# Redesigning a minibinder for a Bacteroidales thioredoxin

The target is thiol reductase thioredoxin from Bacteroidales.

Target sequence: MESSIKFTPESWEHFVTQNDAVLLYLYNTGCDICNTLRPKVKALVEQKFPKIKLVIINATDNLEFAAQIRMLSVPGIILYMEGKEMFRANGLIALSDFELKIRRPYEMMFE

Starting binder: DEEEKERIFKEIKELVEEFMKKHKLTERQREIIEEALEEMENYKSYKEDGNSLSYLKVWAKLLKRFLKRLSQ

The two are predicted to dock like this:
């Protein structure tokens, strides 16, 4: 799901409660690290965690949303399950470490 | 709320103990349960803000859901 969608606090809360698992990826325009990481996050979800709903949001176009979720820097990644945040990372993200954090809750929910 | 976190953790530990008395678990199933309990214990002990209670509740819900599937 790509990023022209604008979420309010209420619509984001509704979205995460309507889906068993949601992964938020937050980036800014002109962020080279974000652009490099973005296809890797998409591949990870598609290939290893296909039941997770991936949402990709441009923070530059969604400043109030980014502030609401207290995302300190981009790239930002947050896993939600059962309508609640499980964990997050931002800045220099080691995707392999994040994958390990996703795997166990994913197995508990879907396997 | 420290009292509520302690109550939730105690309740889930008792549930797991009772479940394990009635069911033989594979090594992988045991690992999953033990890791979930470790995560929950970490959030029970964390005093920073209100998020720790919310995280504890989510992990407890996931673990209960997992146990229910194992009993089927």
């Amino acid at each position: 799901m790509e990023s022209s969608i604008k979420f309010t606090p209420e619509s984001w809360e509704h979205f995460v409660t309507q889906n068993d698992a949601v992964l938020l990826y937050l980036y800014n325009t002109g962020c080279d690290i974000c652009n490099t990481l973005r296809p890797k996050v998409k591949a990870l979800v598609e290939q290893k965690f296909p039941k997770i709903k991936l949402v990709i949001i441009n923070a530059t176009d969604n400043l109030e949303f980014a502030a609401q979720i207290r995302m300190l820097s981009v790239p930002g990644i947050i896993l939600y399950m059962e309508g609640k945040e499980m964990f997050r990372a931002n800045g220099l993200i080691a995707l392999s470490d994040f994958e390990l954090k996703i795997r166990r809750p994913y197995e508990m929910m879907f396997e | 709320d420290e009292e509520e976190k302690e109550r939730i953790f105690k309740e889930i530990k008792e549930l797991v103990e009772e479940f394990m008395k009635k069911h033989k678990l594979t090594e992988r199933q045991r690992e999953i349960i033990e890791e979930a309990l470790e995560e929950m214990e970490n959030y029970k002990s964390y005093k920073e803000d209100g998020n720790s209670l919310s995280y504890l509740k989510v992990w407890a819900k996931l673990l209960k859901r997992f146990l229910k599937r194992l009993s089927q």

Every structure and every effect on binding described here is a computer prediction, with nothing measured.

Candidate 1. R69Q replaces a positive side chain on the binder's third helix with a neutral amide. The starting design, our first template, has no dependable docked position, so Arg69 has no known partners. As for R69Q, the binder ends up with worse predicted binding. Its placement is also uncertain, which leaves no contacts to explain the drop.

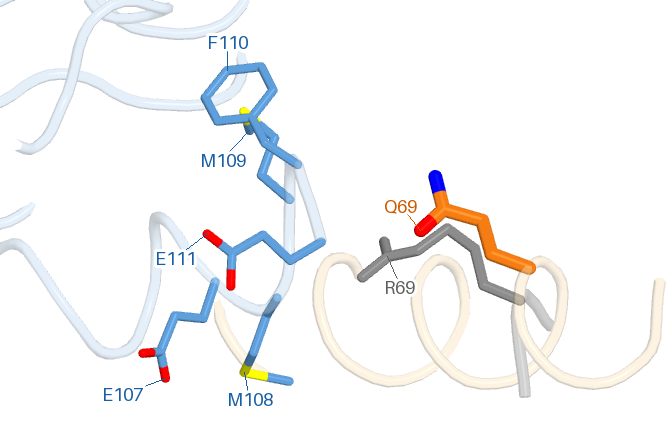
R69Q near target residues Glu107 to Glu111, with the old side chain gray, the new one orange and the target's residues blue. The close-ups each come from a single predicted structure, whose polar contacts are dashed; only those that persist from model to model count as bonds in the text.

Candidate 2. A36L/V58L enlarges two hydrophobic side chains, on binder helices 2 and 3, neither with established contacts. Scoring the pair suggests poorer binding to the target. The binder still does not settle, and the two effects cannot be separated.

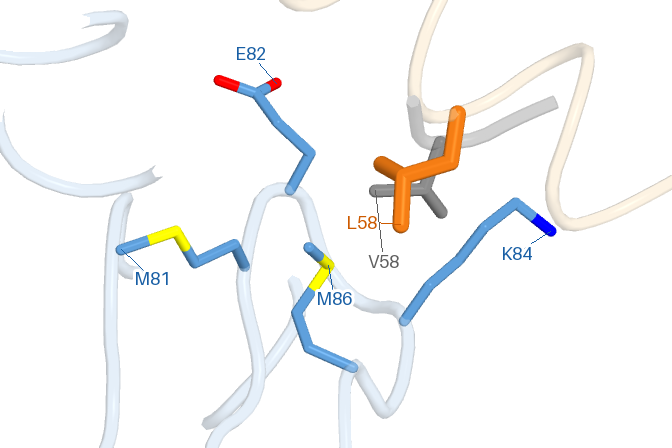
V58L with target Met81, Glu82, Lys84 and Met86.

Candidate 3. A36L now comes alone, replacing the template's small Ala36. Seemingly, this variant's predicted affinity is lower than the template's. Leucine here is unhelpful even without V58L, though the unresolved docking hides why.

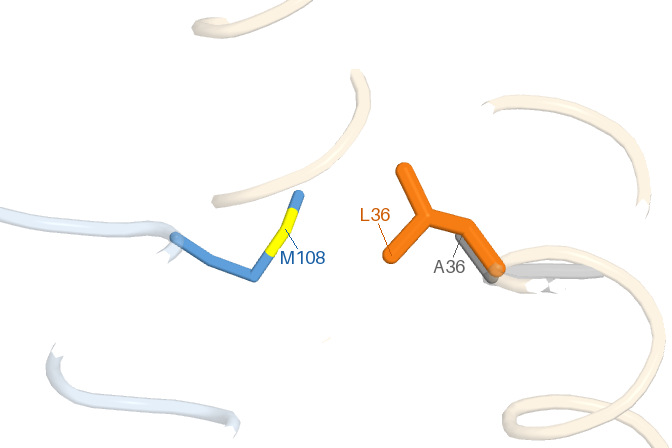
A36L beside target Met108, with the old binder laid onto the new pose.

Candidate 4. I32A/F66M trims an isoleucine on helix 2 and swaps an aromatic ring on helix 3 for a flexible, nonpolar chain. Neither original residue has a clear partner. The modeled complex suggests that the pair loosens binding. No trustworthy interface appears, and either substitution could be responsible.

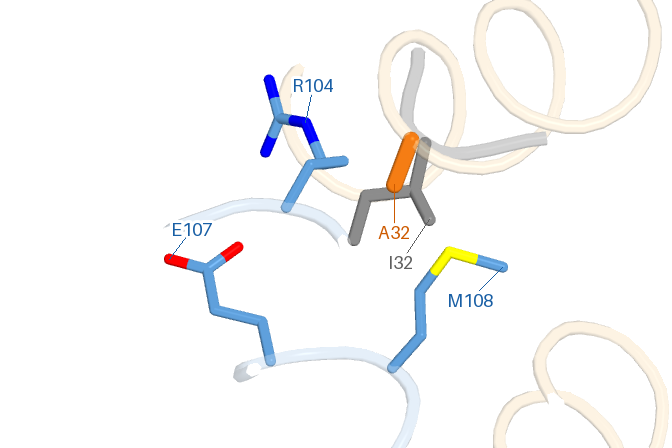
I32A with target Arg104, Glu107 and Met108.

Candidate 5. R69F puts an aromatic ring in place of the binder's Arg69. Following R69F, the binder is expected to bind more weakly. A hydrophobic side chain has not settled the docking, just as the amide did not.

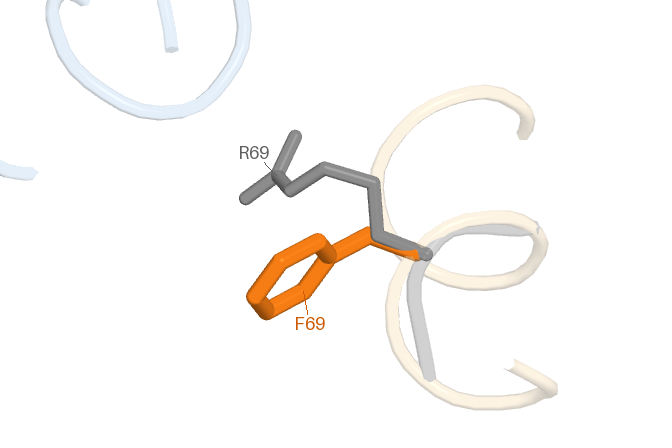
R69F, with the old binder laid onto the new pose and no target residue close enough to draw.

Candidate 6. E35L/L62E removes a negative charge from helix 2 and adds one to helix 3, at positions whose contacts are unknown. Predicted affinity for the target: worsened. A charge in place of leucine could disturb hydrophobic packing, but with two changes and no reliable complex, that is a guess.

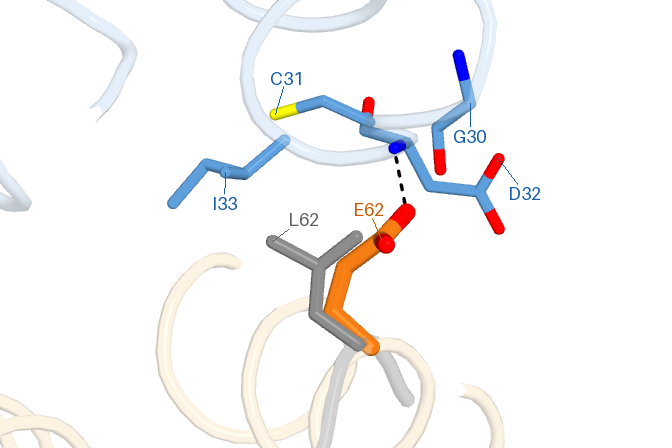
L62E near target Gly30, Cys31, Asp32 and Ile33, with the old binder laid onto the new pose.

Candidate 7. S54W replaces a small serine on helix 3, so far without an identifiable partner, with the bulkiest side chain. As for S54W, modeled binding ends up worse. The added aromatic surface finds no definite home on the target.

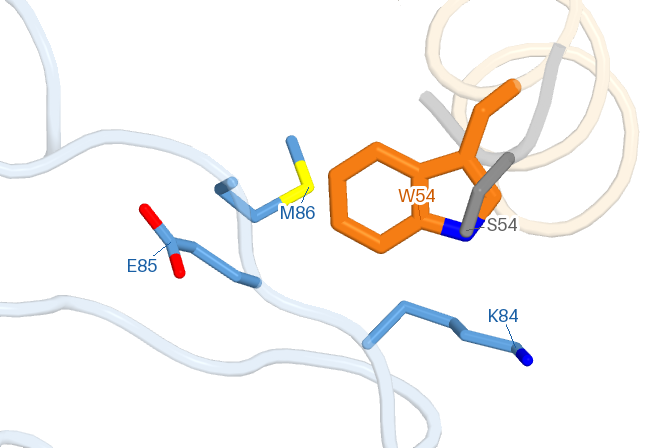
S54W with target Lys84, Glu85 and Met86.

Candidate 8. I32L/L63P reshapes one hydrophobic side chain on helix 2 and puts proline into helix 3, again with no contacts to go on. Scoring this variant suggests poorer binding. Proline lacks the backbone NH that a helix relies on and may be the cause, but it is not tested alone and the docking stays ambiguous.

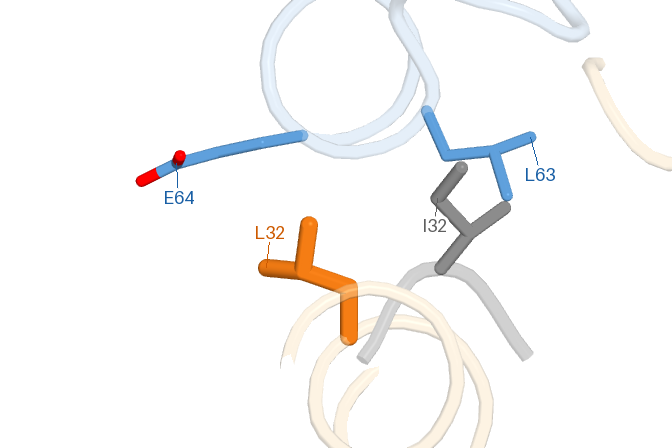
I32L near target Leu63 and Glu64, with the old binder laid onto the new pose.

Candidate 9. R69S shrinks the binder's Arg69 to a short polar side chain. Its computed affinity seems lower than the template's. Glutamine, phenylalanine and serine all fall short of arginine here, although none yields a complex firm enough to show why.

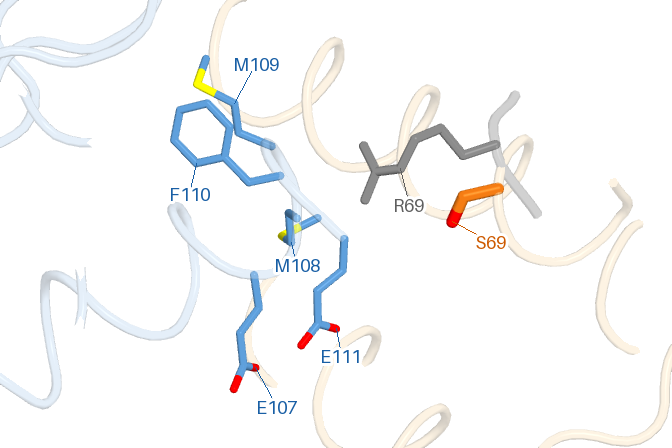
R69S alongside target residues Glu107 to Glu111.

Candidate 10. I32W puts a large aromatic group on helix 2, where Ile32 has no assigned contacts. The model suggests that I32W loosens binding. Where the tryptophan would sit is unclear, and the starting design remains the template.

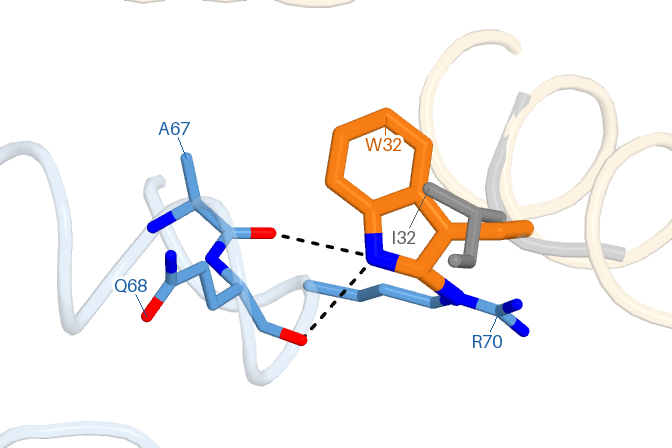
I32W near target Ala67, Gln68 and Arg70, with the old binder laid onto the new pose.

Candidate 11. F66K exchanges the binder's Phe66, also without known partners, for a flexible, positive lysine. Following F66K, the binder is predicted to bind far more strongly, and it takes up a well-defined position. Lys66 lies against target Met108 and hydrogen bonds to the backbone of Met108 and Glu111, at the end of a target helix. Such helix ends expose carbonyl oxygens and favor positive charge. Lysine probably succeeds by reaching these while its carbon chain covers the methionine, whereas phenylalanine can offer only packing. This candidate becomes the template.

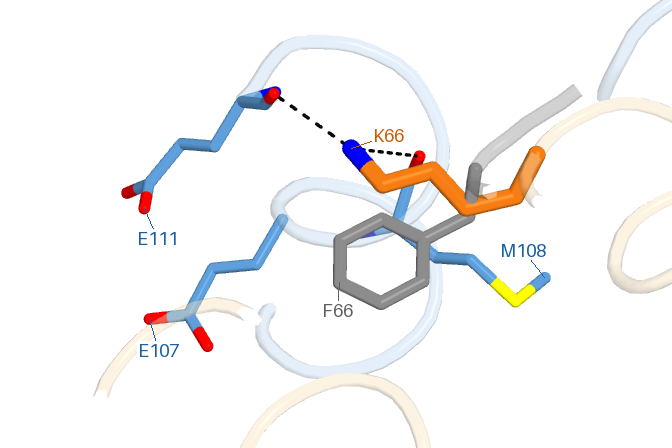
F66K with target Glu107, Met108 and Glu111.

Candidate 12. R69H changes a binder arginine that, in the new template, hydrogen bonds to the backbone of target Met108 and Met109. Predicted affinity: greatly worsened. His69 makes no lasting contact, and the links from binder Glu39 and Tyr43 to target Lys101 vanish too. Histidine is shorter and mostly neutral, so it likely cannot serve the helix end as arginine does. The earlier replacements here also lacked arginine's reach and charge.

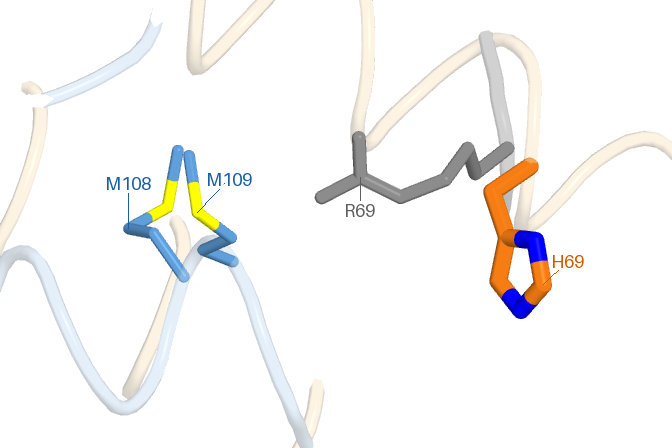
R69H with target Met108 and Met109.

Candidate 13. E38M/K66R alters two binder contacts: Glu38 forms a salt bridge with target Arg104, and Lys66 holds Met108 and Glu111. As for E38M/K66R, predicted binding ends up much worse. Met38 has no stable partner. Arg66 still touches Met108 and bonds to the Glu111 backbone, but misses the Met108 hydrogen bond. On helix 2, Ile32 leaves target Glu107, while Glu35 and Glu39 lose their salt bridges to Arg104 and Lys101, respectively. The missing charge may loosen that helix, or arginine may fit less well than lysine; the pair cannot tell us which.

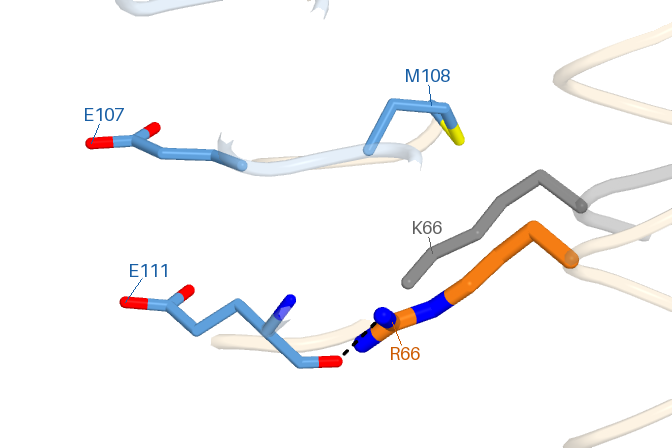
K66R with target Glu107, Met108 and Glu111.

Candidate 14. E35N/R65K neutralizes one binder residue and keeps the other positive. Glu35 forms salt bridges with target Arg103 and Arg104 but sits close to the similarly charged Glu107, while Arg65 rests on and pairs with target Glu82. Scoring E35N/R65K suggests better binding. Asn35 lies against Arg104 and hydrogen bonds to it, and Lys65 preserves both interactions with Glu82. Binder Arg28 also no longer sits near the positive Arg103 of the target. Less repulsion may outweigh the lost salt bridges, though neither substitution is isolated. Both enter the template.

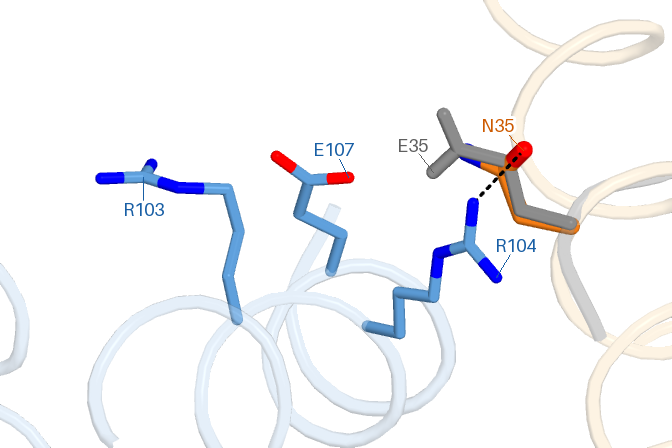
E35N with target Arg103, Arg104 and Glu107.

Candidate 15. E39D shortens a helix 2 glutamate that forms salt bridges with target Lys101 and Arg104 and packs against the latter. Seemingly, the variant's modeled affinity is lower than the template's. Asp39 keeps Arg104 but loses Lys101. The hydrogen bonds from binder Tyr43 to Lys101 and from binder Lys66 to the Met108 backbone also go. With the charge unchanged, glutamate's extra carbon is probably what lets it span both partners.

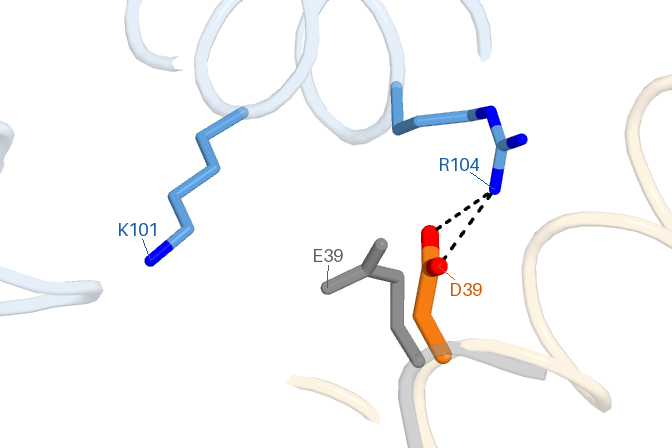
E39D with target Lys101 and Arg104.

Candidate 16. A36G/E39D combines that shortening of the bridging Glu39 with removal of the methyl group of binder Ala36, which only grazes target Met108. The modeled complex suggests that the pair loosens binding relative to the template. Gly36 remains marginal, Asp39 again holds only Arg104, and the same Tyr43 and Lys66 hydrogen bonds disappear. Binder Leu62 also leaves Met108, while binder Lys61 gains packing and a salt bridge with target Glu82. E39D is already unfavorable alone, so glycine's share is unclear, but it provides no rescue.

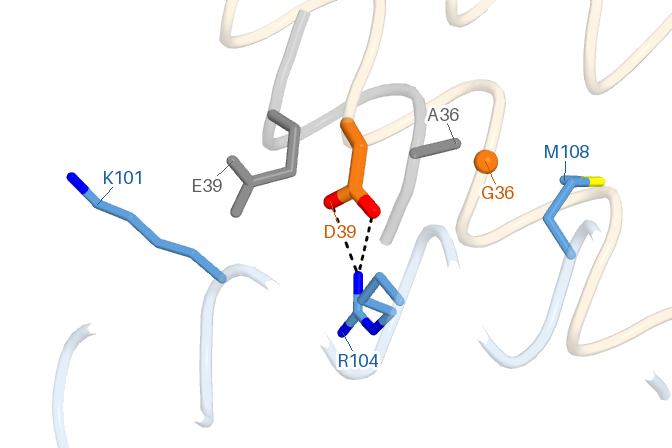
A36G/E39D with target Lys101, Arg104 and Met108.

The best design overall is candidate 14, carrying E35N/R65K/F66K. It has a confidently modeled interface and is predicted to bind far better than the start.

Final binder: DEEEKERIFKEIKELVEEFMKKHKLTERQREIIENALEEMENYKSYKEDGNSLSYLKVWAKLLKKKLKRLSQ

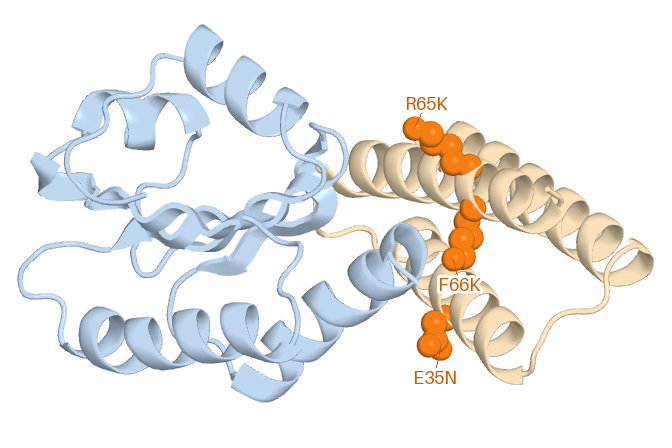
The whole final complex, with the target pale blue, the binder pale orange and the side chains that differ from the start as orange spheres.

So what does this target want? The predictions favor long, positive hydrogen bond donors at the helix end around its Met108: lysine at binder position 66 and arginine at 69. Beside them, the model places a hydrophobic core, with binder Ile32, Trp59, Leu62 and Leu63 gathered on target Met108, and Tyr55, Val58, Trp59 and Leu62 on target Met86. Tyr55 also hydrogen bonds to target Glu85. These core contacts come from the final model, and their individual contributions are largely untested.

Around the core, the predictions favor matched charges. Binder Glu38 meets target Arg104, and a full-length Glu39 spans Arg104 and Lys101, with Tyr43 also bonding to Lys101. Binder Arg28 pairs with target Glu107 and Glu111, and Lys65 with Glu82. At position 35, which faces both positive and negative target residues, neutral asparagine is favored, at least together with Lys65.

The predictions argue against phenylalanine at binder position 66, replacing Arg69, shortening Glu39, and combining E38M with K66R. Extra bulk at 32, 36 or 54 also fares poorly, though that evidence is weaker because it comes from designs that never dock convincingly.